# Mutating a minibinder against a Piscirickettsia salmonis protein

The target is the nucleotidyltransferase substrate binding protein from Piscirickettsia salmonis.

Target sequence: MTQNQNRPRWVESLENYSKALDSLNKVVELSQQKTLSEFERDSLIKRFEFTYEEAVKTLTRYLEYEGHHDLKGSRTAFRRGVKINLLTDGQDWMDMIECRNAGAHNYSDVKAEKISEKVLNTFYPMLVDFKKKLSDLMEDKG

Starting binder: SPPTPEEEARILKEAGELLKEAIREFLEAKAKNPSPGPEARRIYDELFRRLLKLMKDNNIDEVVVFEFLMALAPVIDQ

This is the structural model for those sequences.
């Protein structure tokens, strides 16, 4: 029996976010077993960037679903998420935005190393936690 | 709506052509500069952007792009 396709847009986006996070997790797990090569580090950063975009999309759609409007860009969405206690540690989320923007446009090997370290130590756990919170909300609302 | 098998095959072939183009650009960049790190990054990022758009436009699971990007590894690591 096919599931009804009238699911909220944020739930659809959460599925894509989850797939992106699973893809990122593969390189995170690899990093726990070996030092990442330059290409593997690039893959980690790119998967992080993809997961970040899916997370922002999901956050924005969830906030809109809950009646929050006029969300112009990711910073506004993150500030609103912190205000309603959906996100913790607002400075770390702002650091993620800055790191994502820097990673997209101007890499050096040293900069890529620092970005990958932040992804592994700080941003990946935050993305995992956020996905878990949204999954819990999906269960409560379903 | 998911693509038909014929549509999917056509899209994956197009993705392969994008990959070939990126490989060509990288080899040209390496011929000019044996350590083409910044240019290799630009080529990788552009390929990612084009592949992601291609998958989105055709309702193919977007994480598939990472399998195409991993095909660059042997070329870059040489």

Every structure here, and every gain, loss or lack of change in binding, is computed rather than measured.

## Isoleucine in place of Arg41

Binder Arg41, on helix 2, forms a salt bridge with target Asp42 and rests against target Tyr107, but also lies near the target's own Arg41. With isoleucine there, predicted binding is about the same. The mutant has no reliable pose; losing an attraction and a repulsion together may even out. The starting binder remains the working design.

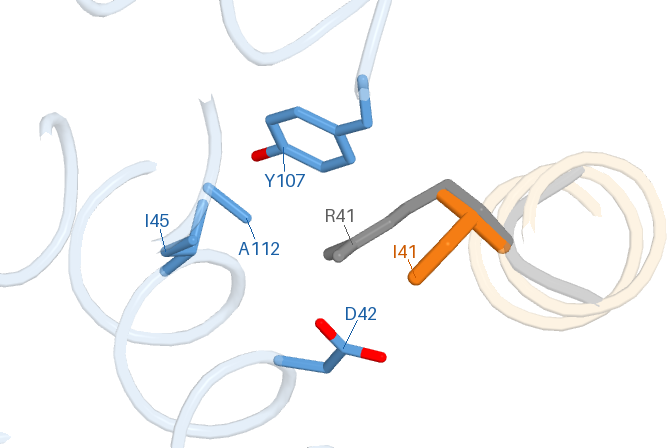
Isoleucine (orange) in place of Arg41 (gray), overlaid on the earlier pose, with target Asp42 and Tyr107 in blue. Here and below, any dashes link polar atoms that lie close in one sampled model; a bond that most other predictions lack is treated as absent in the text.

## Glutamate in place of Asp45, alanine in place of Asp77

Binder Asp45 pairs with target Lys46, while binder Asp77, at the end of helix 3, has no lasting contact. Together these mutations are predicted to weaken binding. The mutant cannot be placed with confidence, so the cause is unclear, and both are dropped.

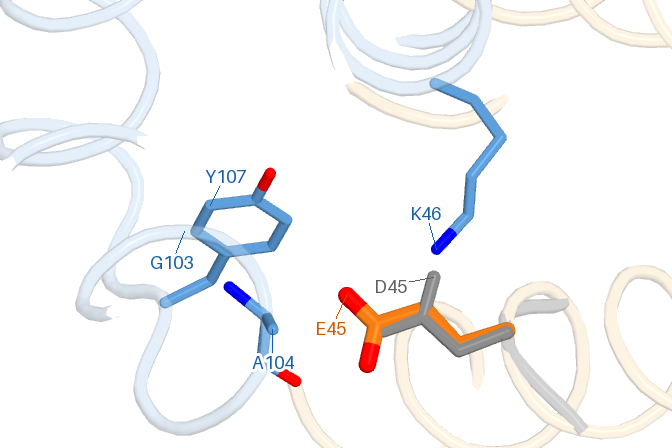
Glutamate in place of Asp45, overlaid on the earlier pose, with target Lys46 and Tyr107.

## Asparagine in place of Asp45 and Asp61, tryptophan in place of Phe66

The binder's Asp45 and loop residue Asp61 form salt bridges with target Lys46 and Lys19, respectively. Its Phe66, on helix 3, lies against target Lys46, Arg47 and Phe50. Computed binding goes down, and the pose is uncertain. Either the lost charges or the bulkier ring could be responsible. The working design stands.

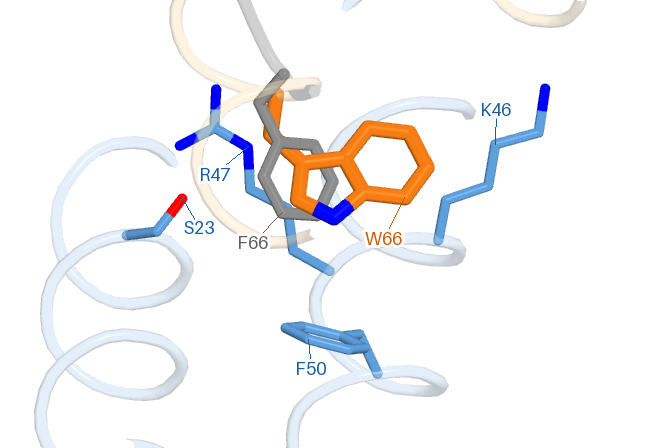
Tryptophan in place of Phe66, with target Lys46, Arg47 and Phe50.

## Glutamate in place of Asp77

This mutation lengthens binder Asp77, which makes no steady contact, by one methylene. It is predicted to boost binding. Glu77 hydrogen-bonds to target Ser37 and leans on target Phe39, and binder Asp61 now also packs against target Lys19. The extra reach probably outweighs the nearby negative charge of target Glu40. This mutant becomes the working design.

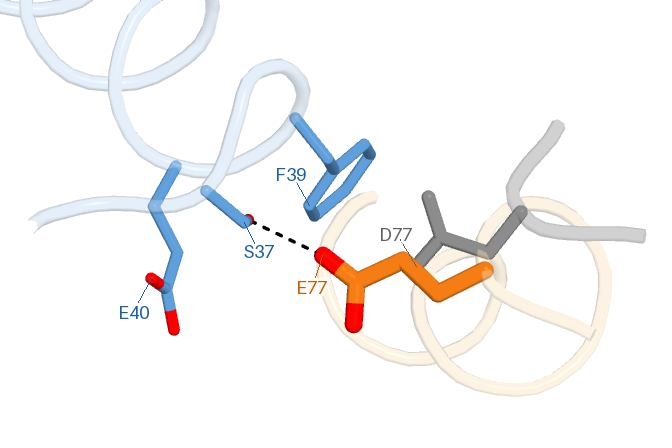
Glutamate in place of Asp77, with target Ser37, Phe39 and Glu40.

## Asparagine in place of Asp61, lysine in place of Glu77

Binder Asp61 pairs with target Lys19, and binder Glu77 touches target Ser37 and Phe39. Replacing both leaves computed binding essentially level. Asn61 hydrogen-bonds to target Asn16, and Lys77 finds no regular partner. As the pose shifts, binder Arg41 gains target Glu38 and Phe39, while binder Asp45 loses target Lys46 and binder Ala73 leaves target Phe39. Gains and losses may cancel; neither mutation is kept.

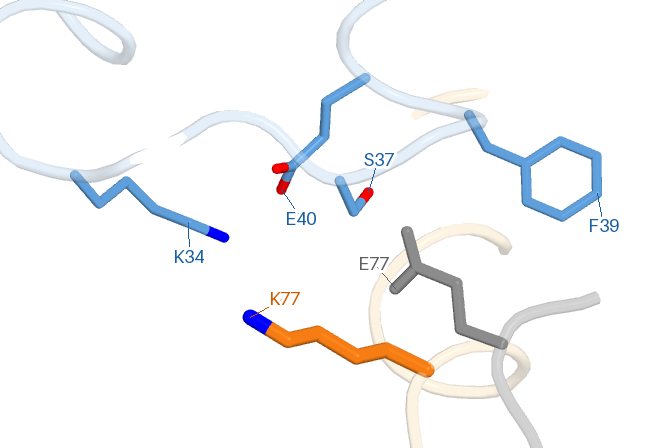
Lysine in place of Glu77, with target Ser37, Phe39 and Glu40.

## Aspartate in place of Glu67

Binder Glu67, on helix 3, forms a salt bridge with target Lys26. Shortening it is predicted to diminish binding. Asp67 holds no steady contact, suggesting that in this setting it falls short of the lysine. The working design keeps Glu67.

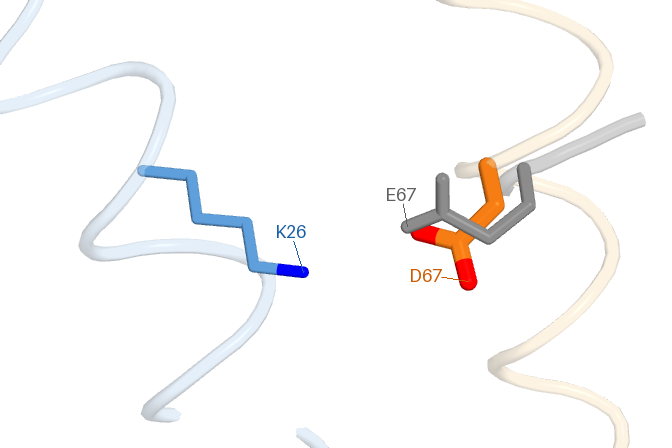
Aspartate in place of Glu67, with target Lys26.

## Valine in place of Tyr44, tryptophan in place of Phe48, tyrosine in place of Met70

On binder helix 2, Tyr44 lies against target Phe39 and Lys46, and Phe48 against the same lysine. Met70, on binder helix 3, touches target Phe39. Predicted binding is much weaker, with no dependable pose. Shrinking one side chain while enlarging its neighbours may spoil the fit, though no single mutation can be blamed. All are discarded.

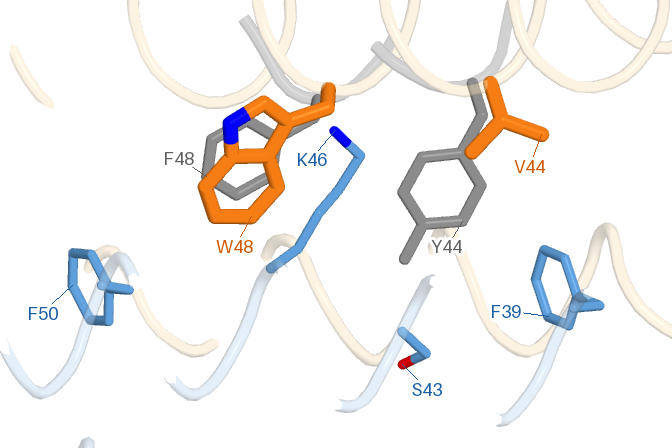
Valine in place of Tyr44 and tryptophan in place of Phe48, with target Phe39, Lys46 and Phe50.

## Glutamine in place of Tyr44, tyrosine in place of Glu62

Binder Tyr44 covers target Phe39 and Lys46, while binder Glu62 rests on target Phe50 near the like-charged target Glu54. The pair of mutations is predicted to weaken binding and is not kept. The pose is unresolved, but losing the ring at position 44 may cost more than any relief of repulsion returns.

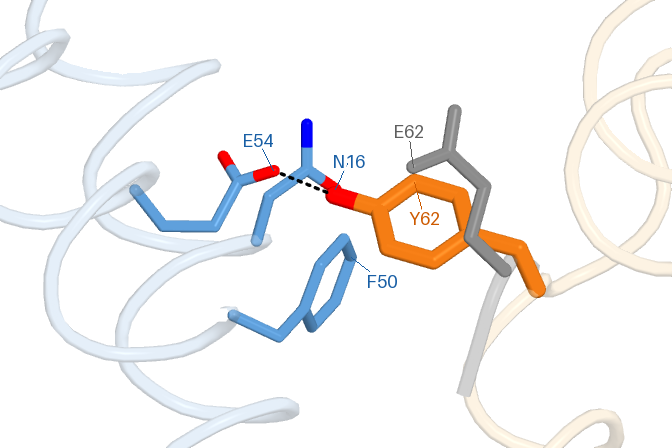
Tyrosine in place of Glu62, with target Phe50 and Glu54.

## Glutamate in place of Lys20, valine in place of Ala73

Binder Lys20, on helix 1, has no steady target contact; binder Ala73, on helix 3, touches target Phe39. Computed binding goes up sharply. Glu20 makes no lasting contact either, while Val73 stays against Phe39. Elsewhere, binder Arg41 gains target Glu38 and Phe39, and binder Tyr44 hydrogen-bonds to target Asp42, although the salt bridge from binder Asp45 to target Lys46 is lost.

Valine plausibly fills the space beside the ring better than alanine, but the charge reversal at position 20 may also contribute. Both mutations enter the working design.

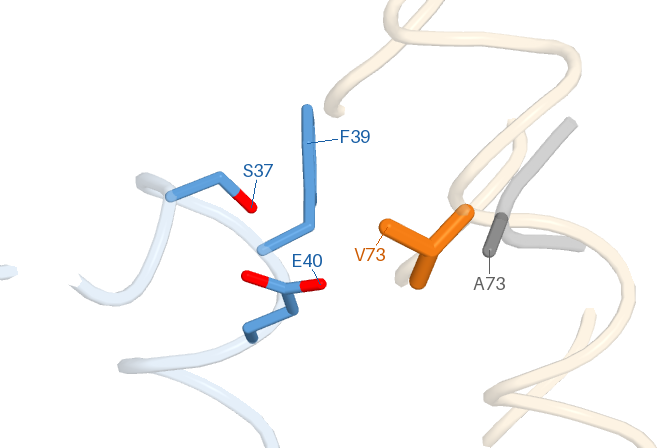
Valine in place of Ala73, with target Ser37, Phe39 and Glu40.

## Methionine in place of Tyr44, isoleucine in place of Val63

Binder Tyr44 now touches target Phe39, Asp42 and Lys46, and binder Val63, on helix 3, meets target Phe50. These mutations are predicted to diminish binding greatly. Ile63 adds target Ala20 and Ser23, but Met44 retains only Phe39, and binder Glu77 loses a hydrogen bond to the Phe39 backbone. The extra packing apparently cannot offset those losses, and the mutant is set aside.

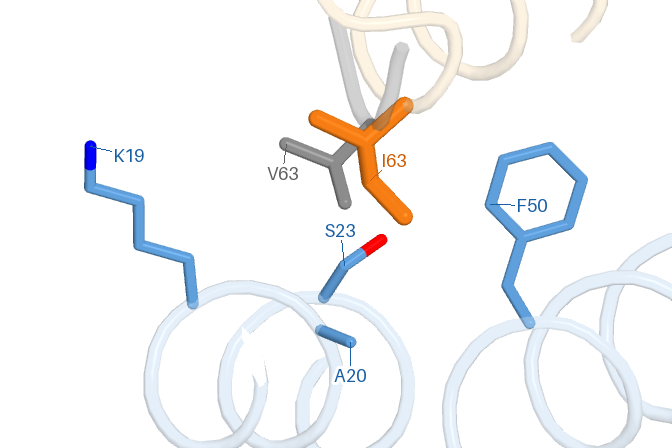
Isoleucine in place of Val63, with target Ala20, Ser23 and Phe50.

## Glutamate in place of Asp45, tyrosine in place of Phe66, aspartate in place of Glu67

In the working design, Asp45 has no regular partner, Phe66 lies against target Lys46, Arg47 and Phe50, and Glu67 pairs with target Lys26. The combination is predicted to strengthen binding, and all three mutations are carried forward.

Glu45 restores the salt bridge to target Lys46, despite sitting near target Asp42. Tyr66 keeps the ring's packing and adds a hydrogen bond involving backbone with target Arg47. Asp67 pairs with both target Lys26 and Arg47, while binder Asp61 loses target Lys19. Glu45 and Asp67 each appeared earlier in mutants with weaker predicted binding, so their value probably depends on their surroundings, and none of the three earns the credit alone.

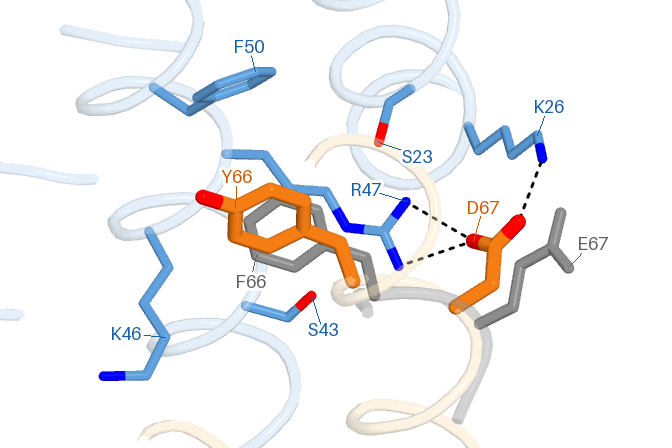
Tyrosine in place of Phe66 and aspartate in place of Glu67, with target Lys26, Lys46, Arg47 and Phe50.

## Histidine in place of Phe48, aspartate in place of Val63, methionine in place of Ile76

The binder's Phe48, Val63 and Ile76 rest on target Lys46, Phe50 and Phe39, respectively. Computed binding goes down steeply, and no trustworthy pose emerges. Putting polar groups at nonpolar contacts, especially a carboxylate beside Phe50, is a plausible cause. The working design is unchanged.

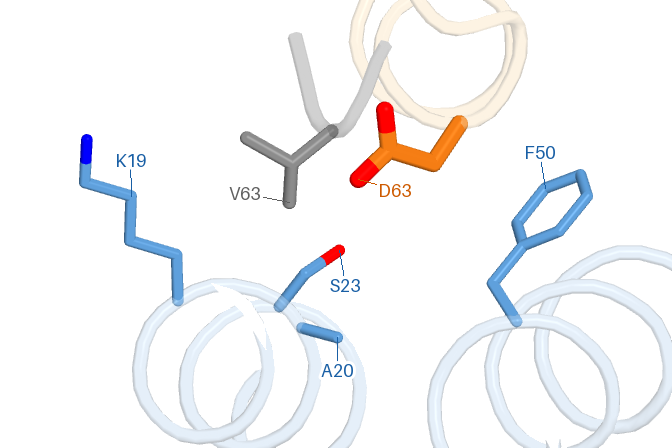
Aspartate in place of Val63, with target Lys19, Ala20, Ser23 and Phe50.

## Phenylalanine in place of Tyr44, proline in place of Val63, glutamine in place of Glu77

Binder Tyr44 hydrogen-bonds to target Asp42, binder Val63 touches target Phe50, and binder Glu77 hydrogen-bonds to target Ser37 and the Phe39 backbone. Predicted binding is far weaker, and the placement is uncertain. Proline could distort helix 3, and the other mutations alter hydrogen-bonding groups. None is retained.

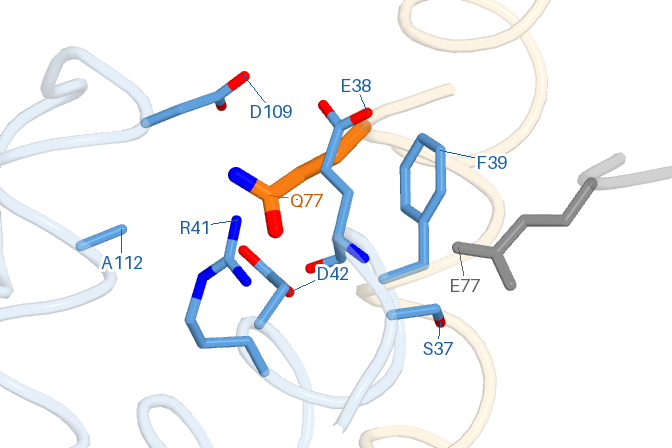
Glutamine in place of Glu77, overlaid on the earlier pose, with target Ser37, Glu38 and Phe39.

## Lysine in place of Arg41 and Glu45, histidine in place of Phe48

Binder Arg41 pairs with target Glu38 and Asp42 and touches target Phe39, while binder Glu45 and Phe48 both engage target Lys46. The mutations are predicted to weaken binding substantially. Lys41 keeps only Glu38, Lys45 has no steady partner, and His48 merely grazes target Asp42. Binder Tyr44 and Leu69 also come away from Lys46. Abandoning that lysine likely outweighs new contacts along helix 3, and the mutant is dropped.

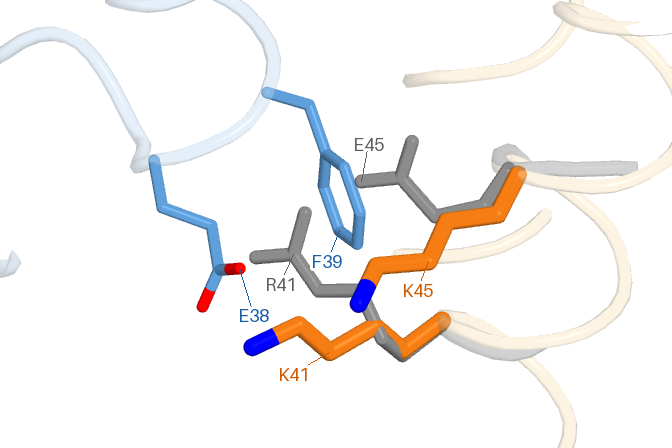
Lysine in place of Arg41 and Glu45, with the earlier binder overlaid on the new pose beside target Glu38 and Phe39.

## Glutamine in place of Glu77

Binder Glu77 hydrogen-bonds to target Ser37 and both packs and hydrogen-bonds with target Phe39. With glutamine as the only mutation, computed binding goes down. Gln77 holds on to Ser37 but loses Phe39. In this pose, a carboxylate may be the better acceptor for the target backbone. Glu77 stays.

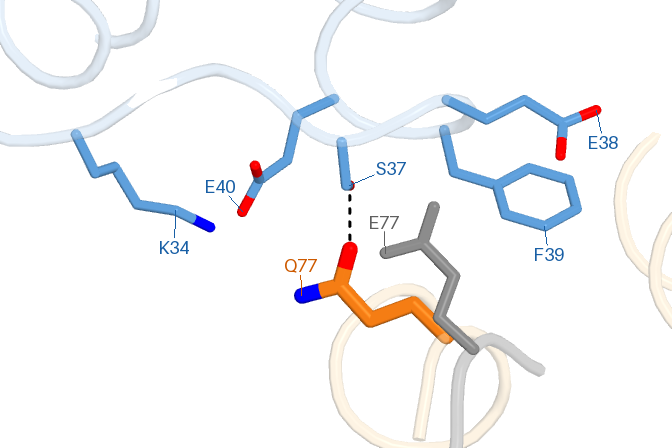
Glutamine in place of Glu77, with target Ser37, Phe39 and Glu40.

## Arginine in place of Met70

Binder Met70 now lies against target Glu40. Arginine here is predicted to diminish binding markedly, and the complex has no reliable pose. Although it could in principle pair with Glu40, a large charged group may fit poorly so near target Arg47. Met70 is retained.

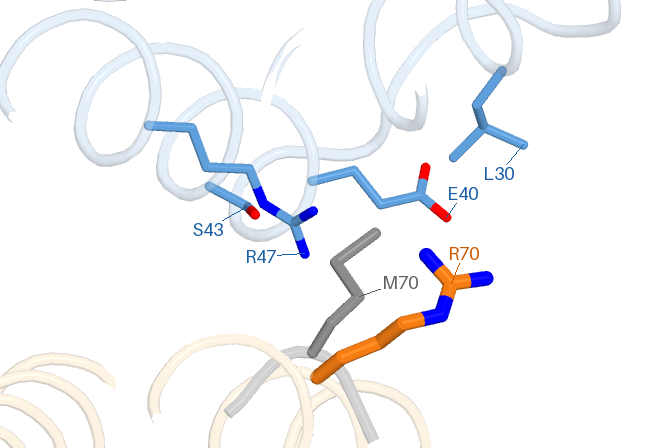
Arginine in place of Met70, with target Leu30, Glu40, Ser43 and Arg47.

## Phenylalanine in place of Tyr44

This mutation removes just the hydroxyl from binder Tyr44, which packs against target Phe39, Asp42 and Lys46 and hydrogen-bonds to Asp42. Predicted binding is much weaker. No clear pose is available, but the comparison suggests that the hydroxyl's bond is important, so tyrosine stays.

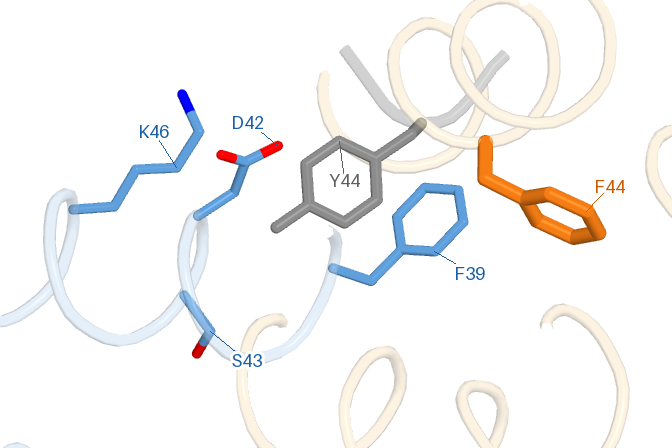
Phenylalanine in place of Tyr44, with target Phe39, Asp42 and Lys46.

## Phenylalanine in place of Val73

Binder Val73 sits against target Phe39. With phenylalanine there, computed binding goes down by a wide margin. The pose is uncertain; a space that accepts alanine or valine is probably too tight for a ring. The working design keeps valine.

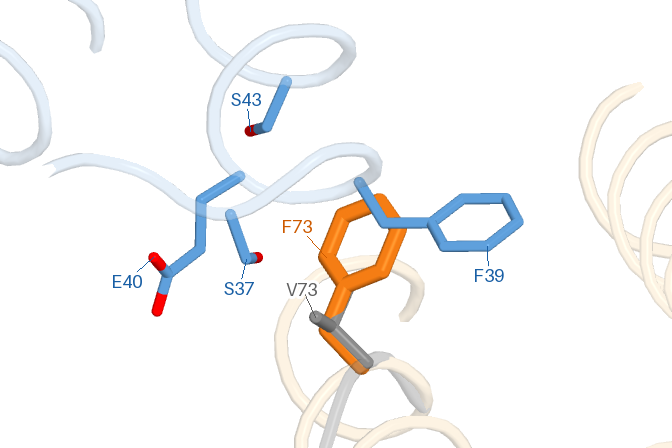
Phenylalanine in place of Val73, overlaid on the earlier pose, with target Ser37, Phe39, Glu40 and Ser43.

## The final design

The best design overall carries Glu20, Glu45, Tyr66, Asp67, Val73 and Glu77. Its interface is confidently modelled, and its predicted binding is far stronger than the starting binder's.

Final binder: SPPTPEEEARILKEAGELLEEAIREFLEAKAKNPSPGPEARRIYEELFRRLLKLMKDNNIDEVVVYDFLMALVPVIEQ

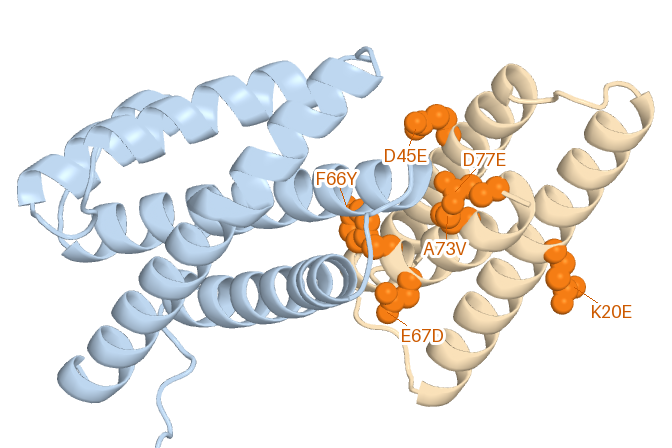
The final complex, with the target pale blue, the binder pale orange and the mutated side chains as orange spheres.

## What this target wants from a binder

The predictions favor close packing around target Phe39, Lys46 and Phe50, supported by well-placed polar groups. At Phe39, they favor a compact nonpolar residue at binder position 73, alongside Ile76 and a glutamate at 77 that reaches target Ser37 and the Phe39 backbone. Binder position 44 prefers tyrosine, whose ring spans target Phe39 and Lys46 while its hydroxyl meets target Asp42.

Binder Phe48, Tyr66 and Leu69 flank target Lys46, and binder Glu62, Val63 and Tyr66 cover target Phe50. The favored design also matches charges: its Arg41 faces target Glu38 and Asp42, its Glu45 faces target Lys46, and its Asp67 faces target Lys26 and Arg47. Glu45, Tyr66 and Asp67 are supported only as a set.

The predictions argue against phenylalanine at binder position 44 or 73, arginine at 70 and glutamine at 77. Less certainly, since they were tried only in combination, they disfavor other replacements for Tyr44, histidine at 48, lysine at 45, and aspartate or proline at 63.